Side-chain changes in a minibinder against DnrO

The binder covered a largely helical surface of DnrO, a protein from Alphaproteobacteria, where small hydrophobic side chains lay among acidic and polar ones. All structures and binding outcomes here were computed, not measured, and could be mistaken.

Target sequence: MTALALCLVLGQPALAAGPHAHEGPTATTRPQLDHGKKWPTDDVLRRGMNDISLAMRQSLGPIHSNVFTSARYEALAARIQAQVDDVVGNCKLPEQADQQLHLVLEQIIDGAARMKSGTGRDEGAIKIVRALAQYGEYFDHAGWQPLKH

Starting binder, 94 residues: GELERRRERLVGSFRDAVVERFRRLGLEEGARLVERAISEDVAAQLDALEEYFRAVADRSGSRRAWIALYYFLRAHRLFRFGMEELEEEERRRR

Predicted complex (target, then binder):
């Protein structure tokens, strides 16, 4: 039912001039600010995102040097997945902030699943780095430091 | 054989990750949809269910619907990439 309906024109007609509200895109892939301001965070969210960022910071050098083993990718994916589960189950944000957070978390779990798979593990890591950059742009997290290559 | 057992484990892992969680969230209809999907053409059915659960979460806006979507997406990504790896290995063995 839903799958067949989706092959209908939810595709972009938006080549012409780059108008904004063509077809409602599927679930937005990019968060929005709260009227120009970053969304609030709580302690649970900040701790979880700090651990994910630390895990990536510790791993990116070996990943870029192509010496990060498959076992290391699987362990990294498991660590990140556990933190996202904890955030989802325990953070307490206002409803709109929570909805915006899920857009970021979706990208992180996609990247973690890719890192755990046998193909494209480095692409999974890159997706997580991008998702963490989005988190810092849209969420008010004191002390947040962007990852560097 | 070995590849068939791995495929069965991937399906089983997906079921275990989603169905019981949906039932604990009180989402019995969602759990039944997932069970039906995994008994048929799993890959195509799960793509369709992802779109469905996303639409439900978007329309309702409820935390419960978003948590359900999260657990579905988490399990679905692991399943999809696990199947991709298995299919690639099958091609190599031919």
């Amino acid at each position: 039912m839903t799958a067949l309906a989706l092959c209908l024109v939810l595709g972009q007609p938006a080549l012409a001039a780059g108008p904004h509200a063509h077809e409602g895109p599927t679930a937005t892939t990019r968060p929005q600010l709260d009227h120009g301001k970053k969304w609030p965070t709580d302690d649970v969210l900040r701790r979880g995102m700090n651990d994910i960022s630390l895990a990536m910071r510790q791993s990116l050098g070996p990943i870029h040097s192509n010496v990060f083993t498959s076992a290391r990718y699987e362990a990294l994916a498991a660590r990140i997945q556990a933190q996202v589960d904890d955030v989802v189950g325990n953070c307490k944000l206002p409803e709109q902030a929570d909805q915006q957070l899920h857009l970021v978390l979706e990208q992180i779990i996609d990247g973690a699943a890719r890192m755990k798979s046998g193909t494209g593990r480095d692409e999974g890591a890159i997706k997580i780095v991008r998702a963490l950059a989005q988190y810092g742009e849209y969420f008010d997290h004191a002390g947040w430091q962007p990852l560097k290559h | 054989g070995e590849l068939e057992r791995r495929r069965e484990r991937l399906v089983g892992s997906f079921r275990d990750a989603v169905v019981e969680r949906f039932r604990r969230l009180g989402l019995e209809e969602g759990a039944r949809l997932v069970e039906r999907a995994i008994s048929e053409d799993v890959a195509a059915q799960l793509d369709a269910l992802e779109e469905y659960f996303r639409a439900v979460a978007d329309r309702s806006g409820s935390r419960r619907a978003w948590i359900a979507l999260y657990y579905f997406l988490r399990a679905h990504r692991l399943f999809r990439f696990g199947m991709e790896e298995l299919e690639e290995e099958e091609r190599r063995r031919r």

The binder met the target mainly through its fourth helix. Along it, Arg63, Trp66, Tyr70, Arg74, Arg77 and Phe81 faced a strip of DnrO running from Asp98 and His102, past Asp85 and Ile109, to Asp110 and Arg114. Each candidate carried several binder mutations and was compared with the running best, initially the starting design.

1. The first candidate was D58F+Y70Q, and it was predicted to be a far looser binder than the running best. It could not be placed reliably on the target. Binder Asp58 had made no lasting contact, but Tyr70 had hydrogen-bonded to the target's Gln81 and Asp85 while lying against Val84, Val88 and Ile109. Glutamine can form hydrogen bonds but lacks a broad ring, which may explain the result, although the new Phe58 could also have contributed.

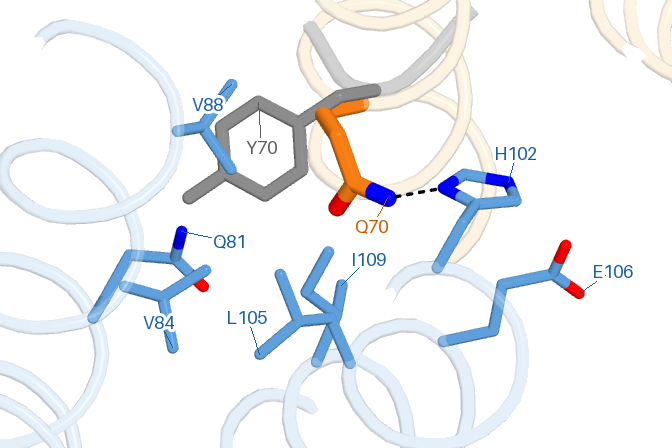
Y70Q is shown near target Gln81, Val84, Val88 and Ile109, with the old side chain gray, the new one orange and the target's residues blue. In every panel, a dashed line is a polar contact in that particular model; a bond that most other predictions lack is treated as absent in the text.

2. With Y52V+Y70M+R77Y in place, the binder appeared in the prediction to underperform the running best by a wide margin. No dependable complex emerged. Binder Tyr52 had lain outside the interface. Methionine at 70 retained hydrophobic character without the ring or hydroxyl, and tyrosine at 77 could not reproduce arginine's salt bridges to target Glu106 and Asp110. The three effects could not be separated.

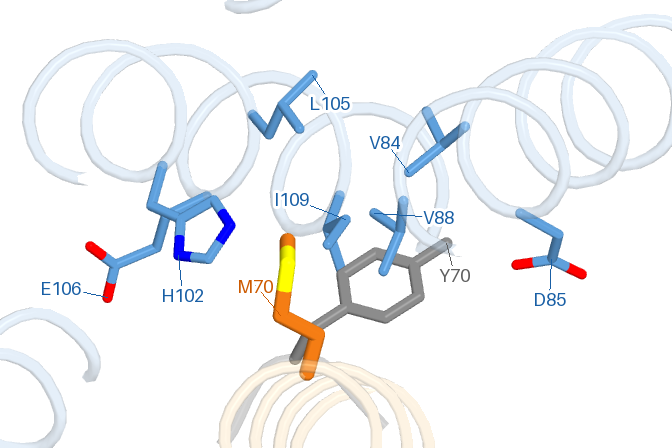
Y70M is shown among target Val84, Asp85, Val88 and Ile109.

3. The sequence containing G61Y+F81R was predicted to bind much more loosely, and its position on the target was uncertain. Binder Gly61, in a loop, had made a backbone hydrogen bond to target Gln99, while Phe81 had rested on target Ala113, Arg114 and Ser117. Tyrosine may have strained a loop suited to glycine, or the new arginine may have been repelled by the target's Arg114.

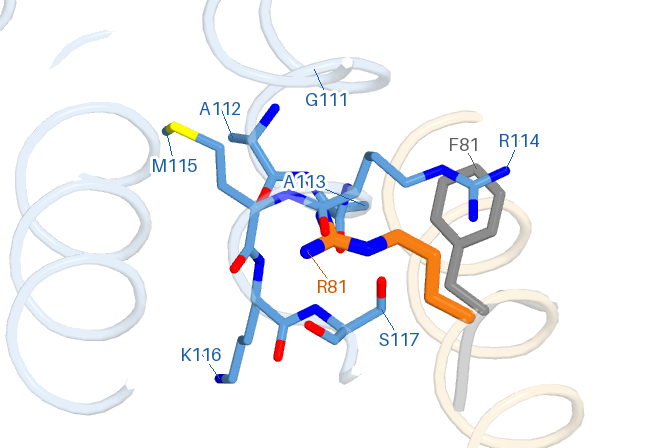
F81R, laid onto the earlier design's pose, is shown beside target Ala113, Arg114 and Ser117.

4. The next candidate, E51L+R74Q, was modelled as a looser binder than the running best. Binder position 51 made no persistent contact with either side chain. Arg74 had lain against target Gln81 and formed a salt bridge with Asp85, whereas Gln74 offered Asp85 a neutral hydrogen bond and touched Ile109. The binder moved, and Trp66 lost target Gln99 while Tyr70 lost its bond to the Asp85 backbone. The charge pair may have helped hold the helix in register.

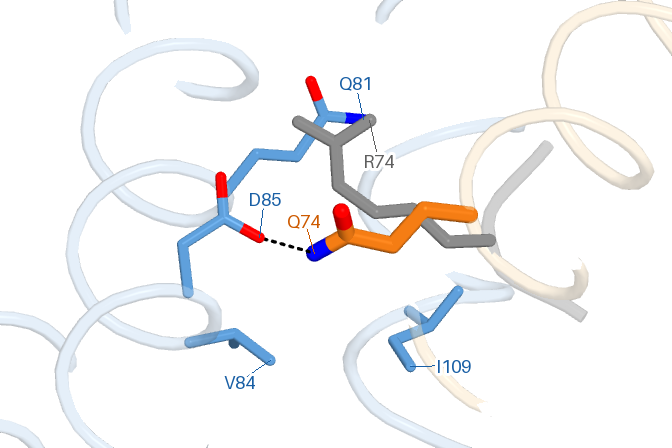
R74Q is shown with target Gln81, Val84, Asp85 and Ile109.

5. Carrying Y70L+F81Q, the binder was expected to fall far short of the running best. The prediction settled on no clear arrangement. Leucine could not make Tyr70's hydrogen bonds to target Gln81 and Asp85, and glutamine offered less nonpolar surface than Phe81 to target Ala113 and Arg114. Removing two aromatic contacts at once was a plausible cause.

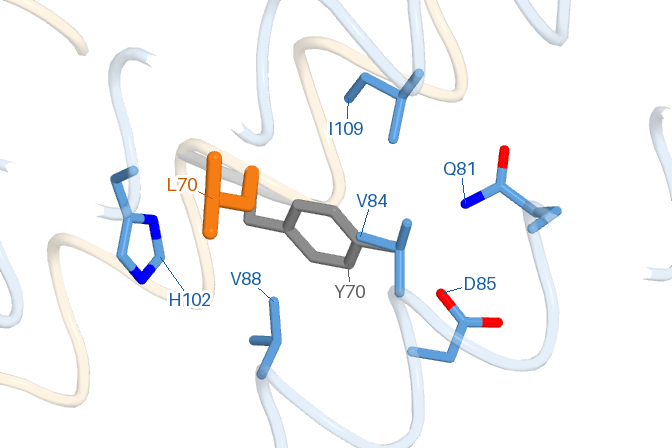
Y70L, laid onto the earlier design's pose, is shown near target Gln81, Val84, Asp85 and Val88.

6. The sequence containing R54M+S62G+R74Q bound far more loosely in the model, with no trustworthy placement. Binder Arg54 and Arg74 had paired with target Glu106 and Asp85, respectively, and Ser62 had only grazed target Glu95. R74Q had still allowed a defined complex in candidate 4, so losing a second salt bridge or making the loop more flexible may have added to the damage.

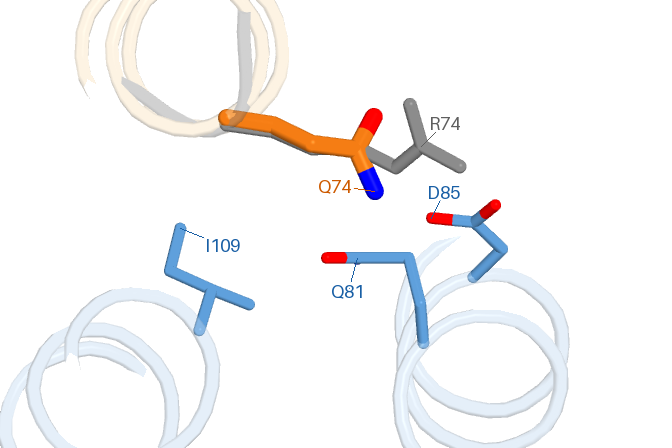
R74Q, laid onto the earlier design's pose, is shown with target Gln81, Asp85 and Ile109.

7. The candidate Y70H+R74K+E84A was predicted to be a looser binder than the running best. It adopted a different pose. Binder His70 left the site around target Val84 and Asp85 to touch Glu106 and hydrogen-bond to Asp110, and Lys74 paired with Asp110 instead of Asp85. Binder Ala84 gave up the salt bridge to target Arg114. In this combination, keeping a ring at 70 and a positive charge at 74 did not preserve their original partners.

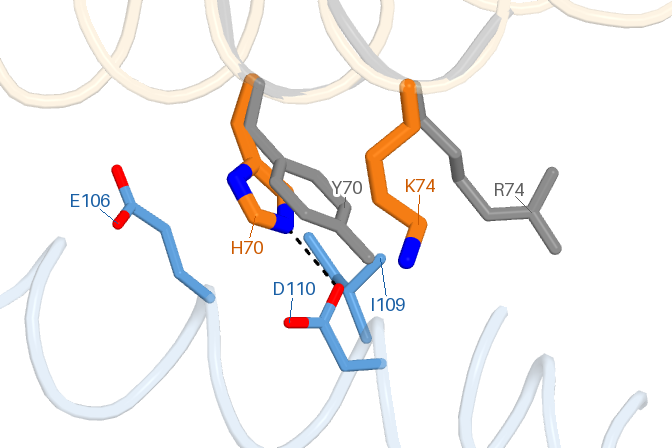
Y70H and R74K are shown near target Glu106, Ile109 and Asp110, with the old binder laid onto the new pose.

8. With A17S+F81Y in place, the binder was predicted to outbind the running best. Binder position 17 stayed clear of the target. As the pose adjusted, Tyr81 kept phenylalanine's contacts with target Ala113 and Arg114, and also touched and hydrogen-bonded to Asp110. Adding a hydroxyl beside a carboxylate while retaining the ring was the likelier source of the gain, though it was not tested alone. Both mutations were carried forward.

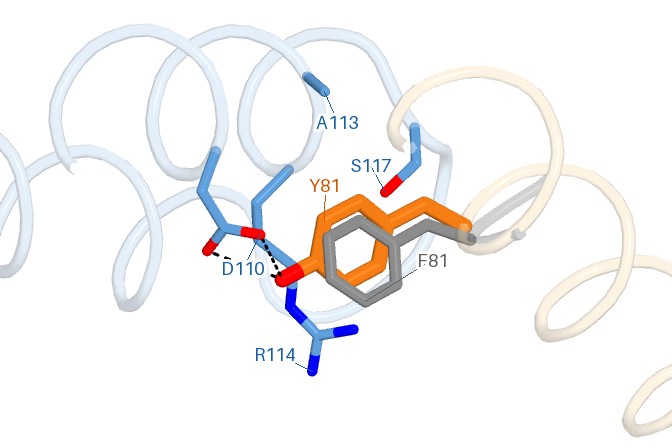
F81Y is shown with target Asp110, Ala113, Arg114 and Ser117, with the old binder laid onto the new pose.

9. The sequence containing R63E+Y70L was computed to bind more loosely. Binder Arg63 had formed a salt bridge with target Asp98 and hydrogen bonds to the backbone of Val88 and Cys91. Glutamate, opposite in charge and unable to donate those bonds, lost them all. Leu70 lay against target His102, Leu105, Glu106 and Ile109, with no bond to Asp85. The binder shifted, and its Glu85 parted from target Gly118. Either mutation could have been responsible.

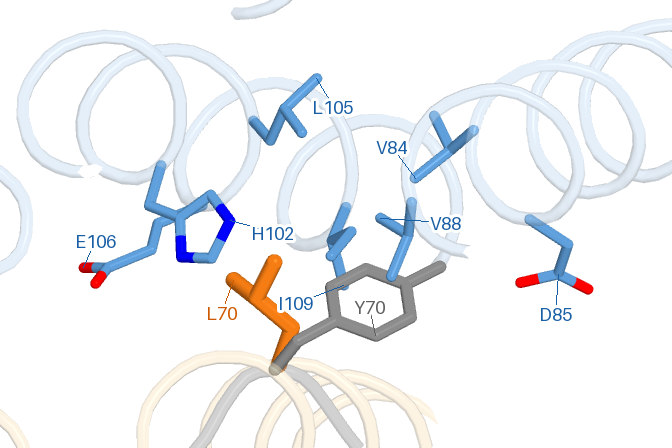
Y70L is shown among target Asp85, Val88, His102, Leu105, Glu106 and Ile109.

10. The candidate Q45S+R77L was predicted to be a tighter binder than the running best. Binder Ser45 dropped the contact that glutamine had made with target Leu6. Leu77 gave up arginine's salt bridge to target Asp110 but lay against both Asp110 and Ile109, and in the adjusted pose binder Leu73 also reached Ile109. Covering that hydrophobic side chain may have been worth more than the charge pair, particularly with Tyr81 already bonding to Asp110. Both mutations joined the running best.

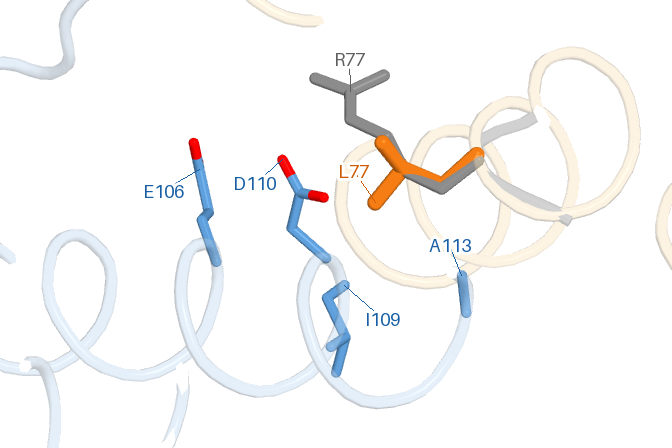
R77L is shown with target Glu106, Ile109, Asp110 and Ala113.

11. With Y71K+R74Y+E84S in place, the modelled binder greatly underperformed the running best. Binder Lys71 took over the salt bridge to target Asp85, which Tyr71 had only brushed, and Tyr74 spread across target Gln81, Ile109, Ala112 and Ala113. Ser84 lost the pairing with target Arg114. Meanwhile binder Tyr70 moved toward target His102, losing Val84 and a hydrogen bond to Asp85. The new contacts apparently did not make up for the displaced ones.

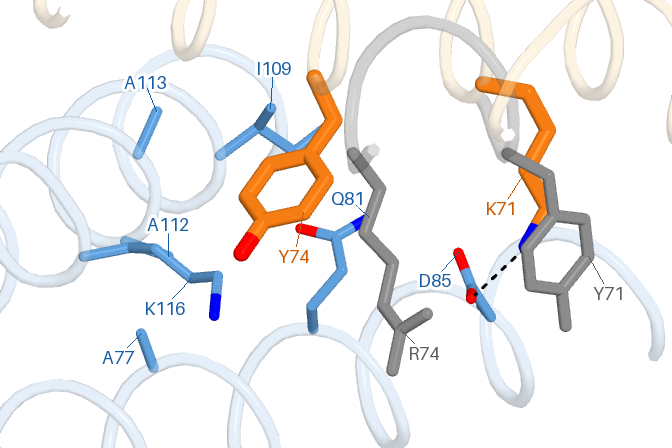
R74Y and Y71K are shown near target Gln81, Asp85, Ile109, Ala112 and Ala113.

12. The sequence containing S17A+L77R+Y81F was expected to bind more loosely. These mutations restored three starting residues, of which binder Ala17 again made no contact. Arg77 recovered its salt bridge to target Asp110, but both it and Leu73 lost Ile109, and Phe81 could not hydrogen-bond to Asp110. A few contacts appeared elsewhere, including binder Leu33 with target Leu10. The result supported the earlier mutations as a group without apportioning credit.

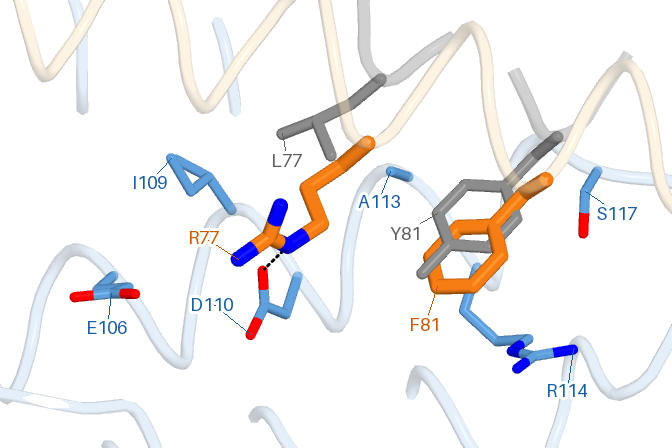
Y81F and L77R are shown near target Ile109, Asp110, Ala113 and Arg114.

13. The candidate G12A+G30H+A43V was modelled as a tighter binder than the running best. None of these positions, in the binder's first three helices, held a contact with the target before or after. The binder resettled, bringing Gly61 and Trp66 to target Gln99 and Arg74 against Asp85, while Trp66 lost a hydrogen bond to target His102 and Leu78 left Lys116. The contacts did not clearly explain the gain, though replacing helical glycines may have steadied the fold. All three mutations were kept.

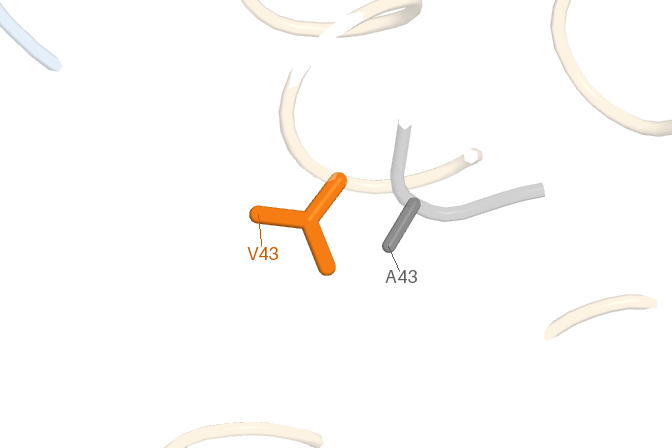
A43V is shown, with no target residue close enough to be drawn.

14. With L69K+Y70I+E84L in place, the binder was predicted to trail the running best by a long way. Binder Lys69, replacing a marginal leucine contact, paired with target Glu106, but Arg54 lost its own bridge to that residue. Ile70 retained target Val88 and Ile109 without tyrosine's hydrogen bonds to Gln81 and Asp85. Binder position 84 only skimmed target Arg114 in either form. Despite a new bridge from binder Arg21 to target Asp85, the result again suggested that hydrophobic bulk could not replace Tyr70.

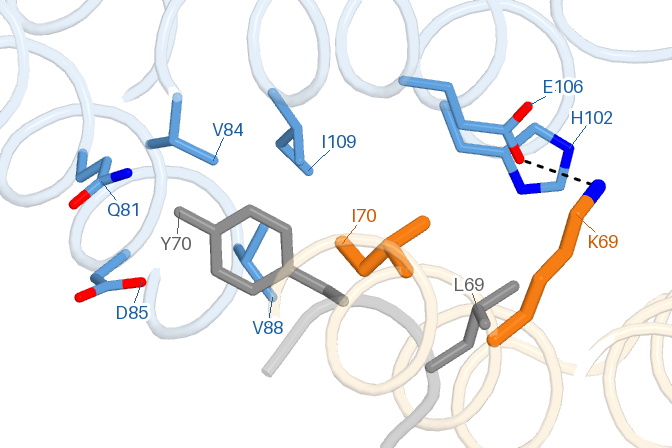
Y70I and L69K are shown near target Gln81, Asp85, Val88, Glu106 and Ile109.

15. The sequence containing Y81D+E85L was predicted to bind far more loosely, and no reliable complex was obtained. Binder Glu85 had made only glancing contact with target Ser117 and Gly118. Aspartate at 81 removed both the ring and the hydrogen-bond donor, and would have put a negative charge near target Asp110, making it the more probable cause.

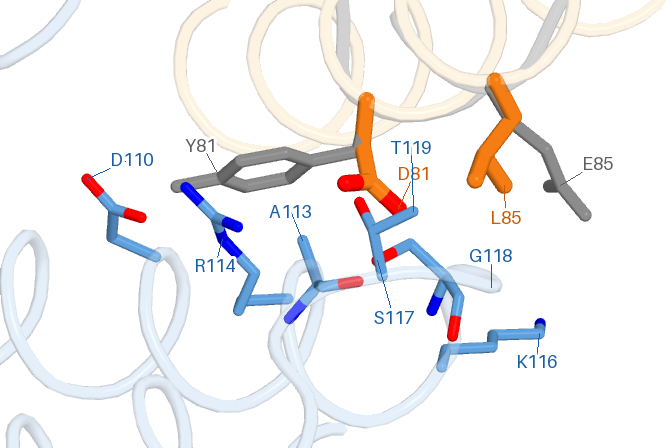
Y81D and E85L, laid onto the earlier design's pose, are shown near target Asp110, Arg114, Ser117 and Gly118.

The best design overall was candidate 13, which differed from the start by G12A+A17S+G30H+A43V+Q45S+R77L+F81Y. It was predicted to bind far better than the starting design, through a confidently modelled interface.

Final binder: GELERRRERLVASFRDSVVERFRRLGLEEHARLVERAISEDVVASLDALEEYFRAVADRSGSRRAWIALYYFLRAHLLFRYGMEELEEEERRRR

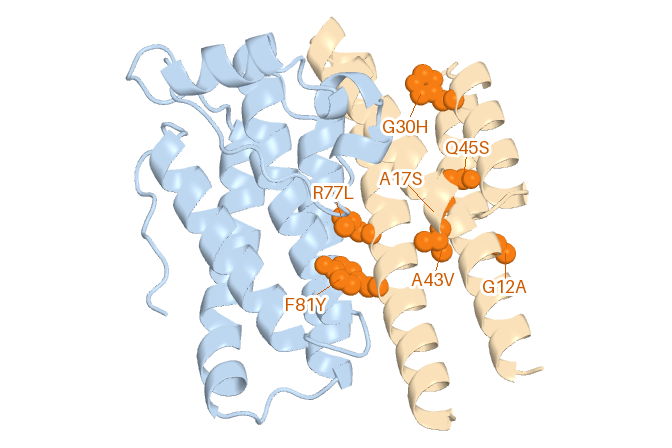
The whole final complex is shown with the target pale blue, the binder pale orange and the side chains that differ from the start as orange spheres.

For this target, the predictions favored a fourth helix bearing two tyrosines, each combining ring contact with hydrogen bonding. Binder Tyr70 covered target Val84, Val88 and Ile109 while bonding to Gln81 and Asp85, and Tyr81 lay over target Ala113 and Arg114 while bonding to Asp110. Between them, leucines at 73 and 77 suited target Ile109. Arginines at binder positions 54, 63 and 74 matched target Glu106, Asp98 and Asp85, respectively, and binder Gly61 and Trp66 engaged target Gln99. Helix-friendly residues away from the interface may also have helped.

The predictions disfavored every candidate that replaced Tyr70 or Arg74, put a nonaromatic residue at 81 or reversed the charge at 63. They also cautioned against new salt bridges that came at the expense of established contacts. Because no mutation was tried alone, these preferences were inferences from combinations.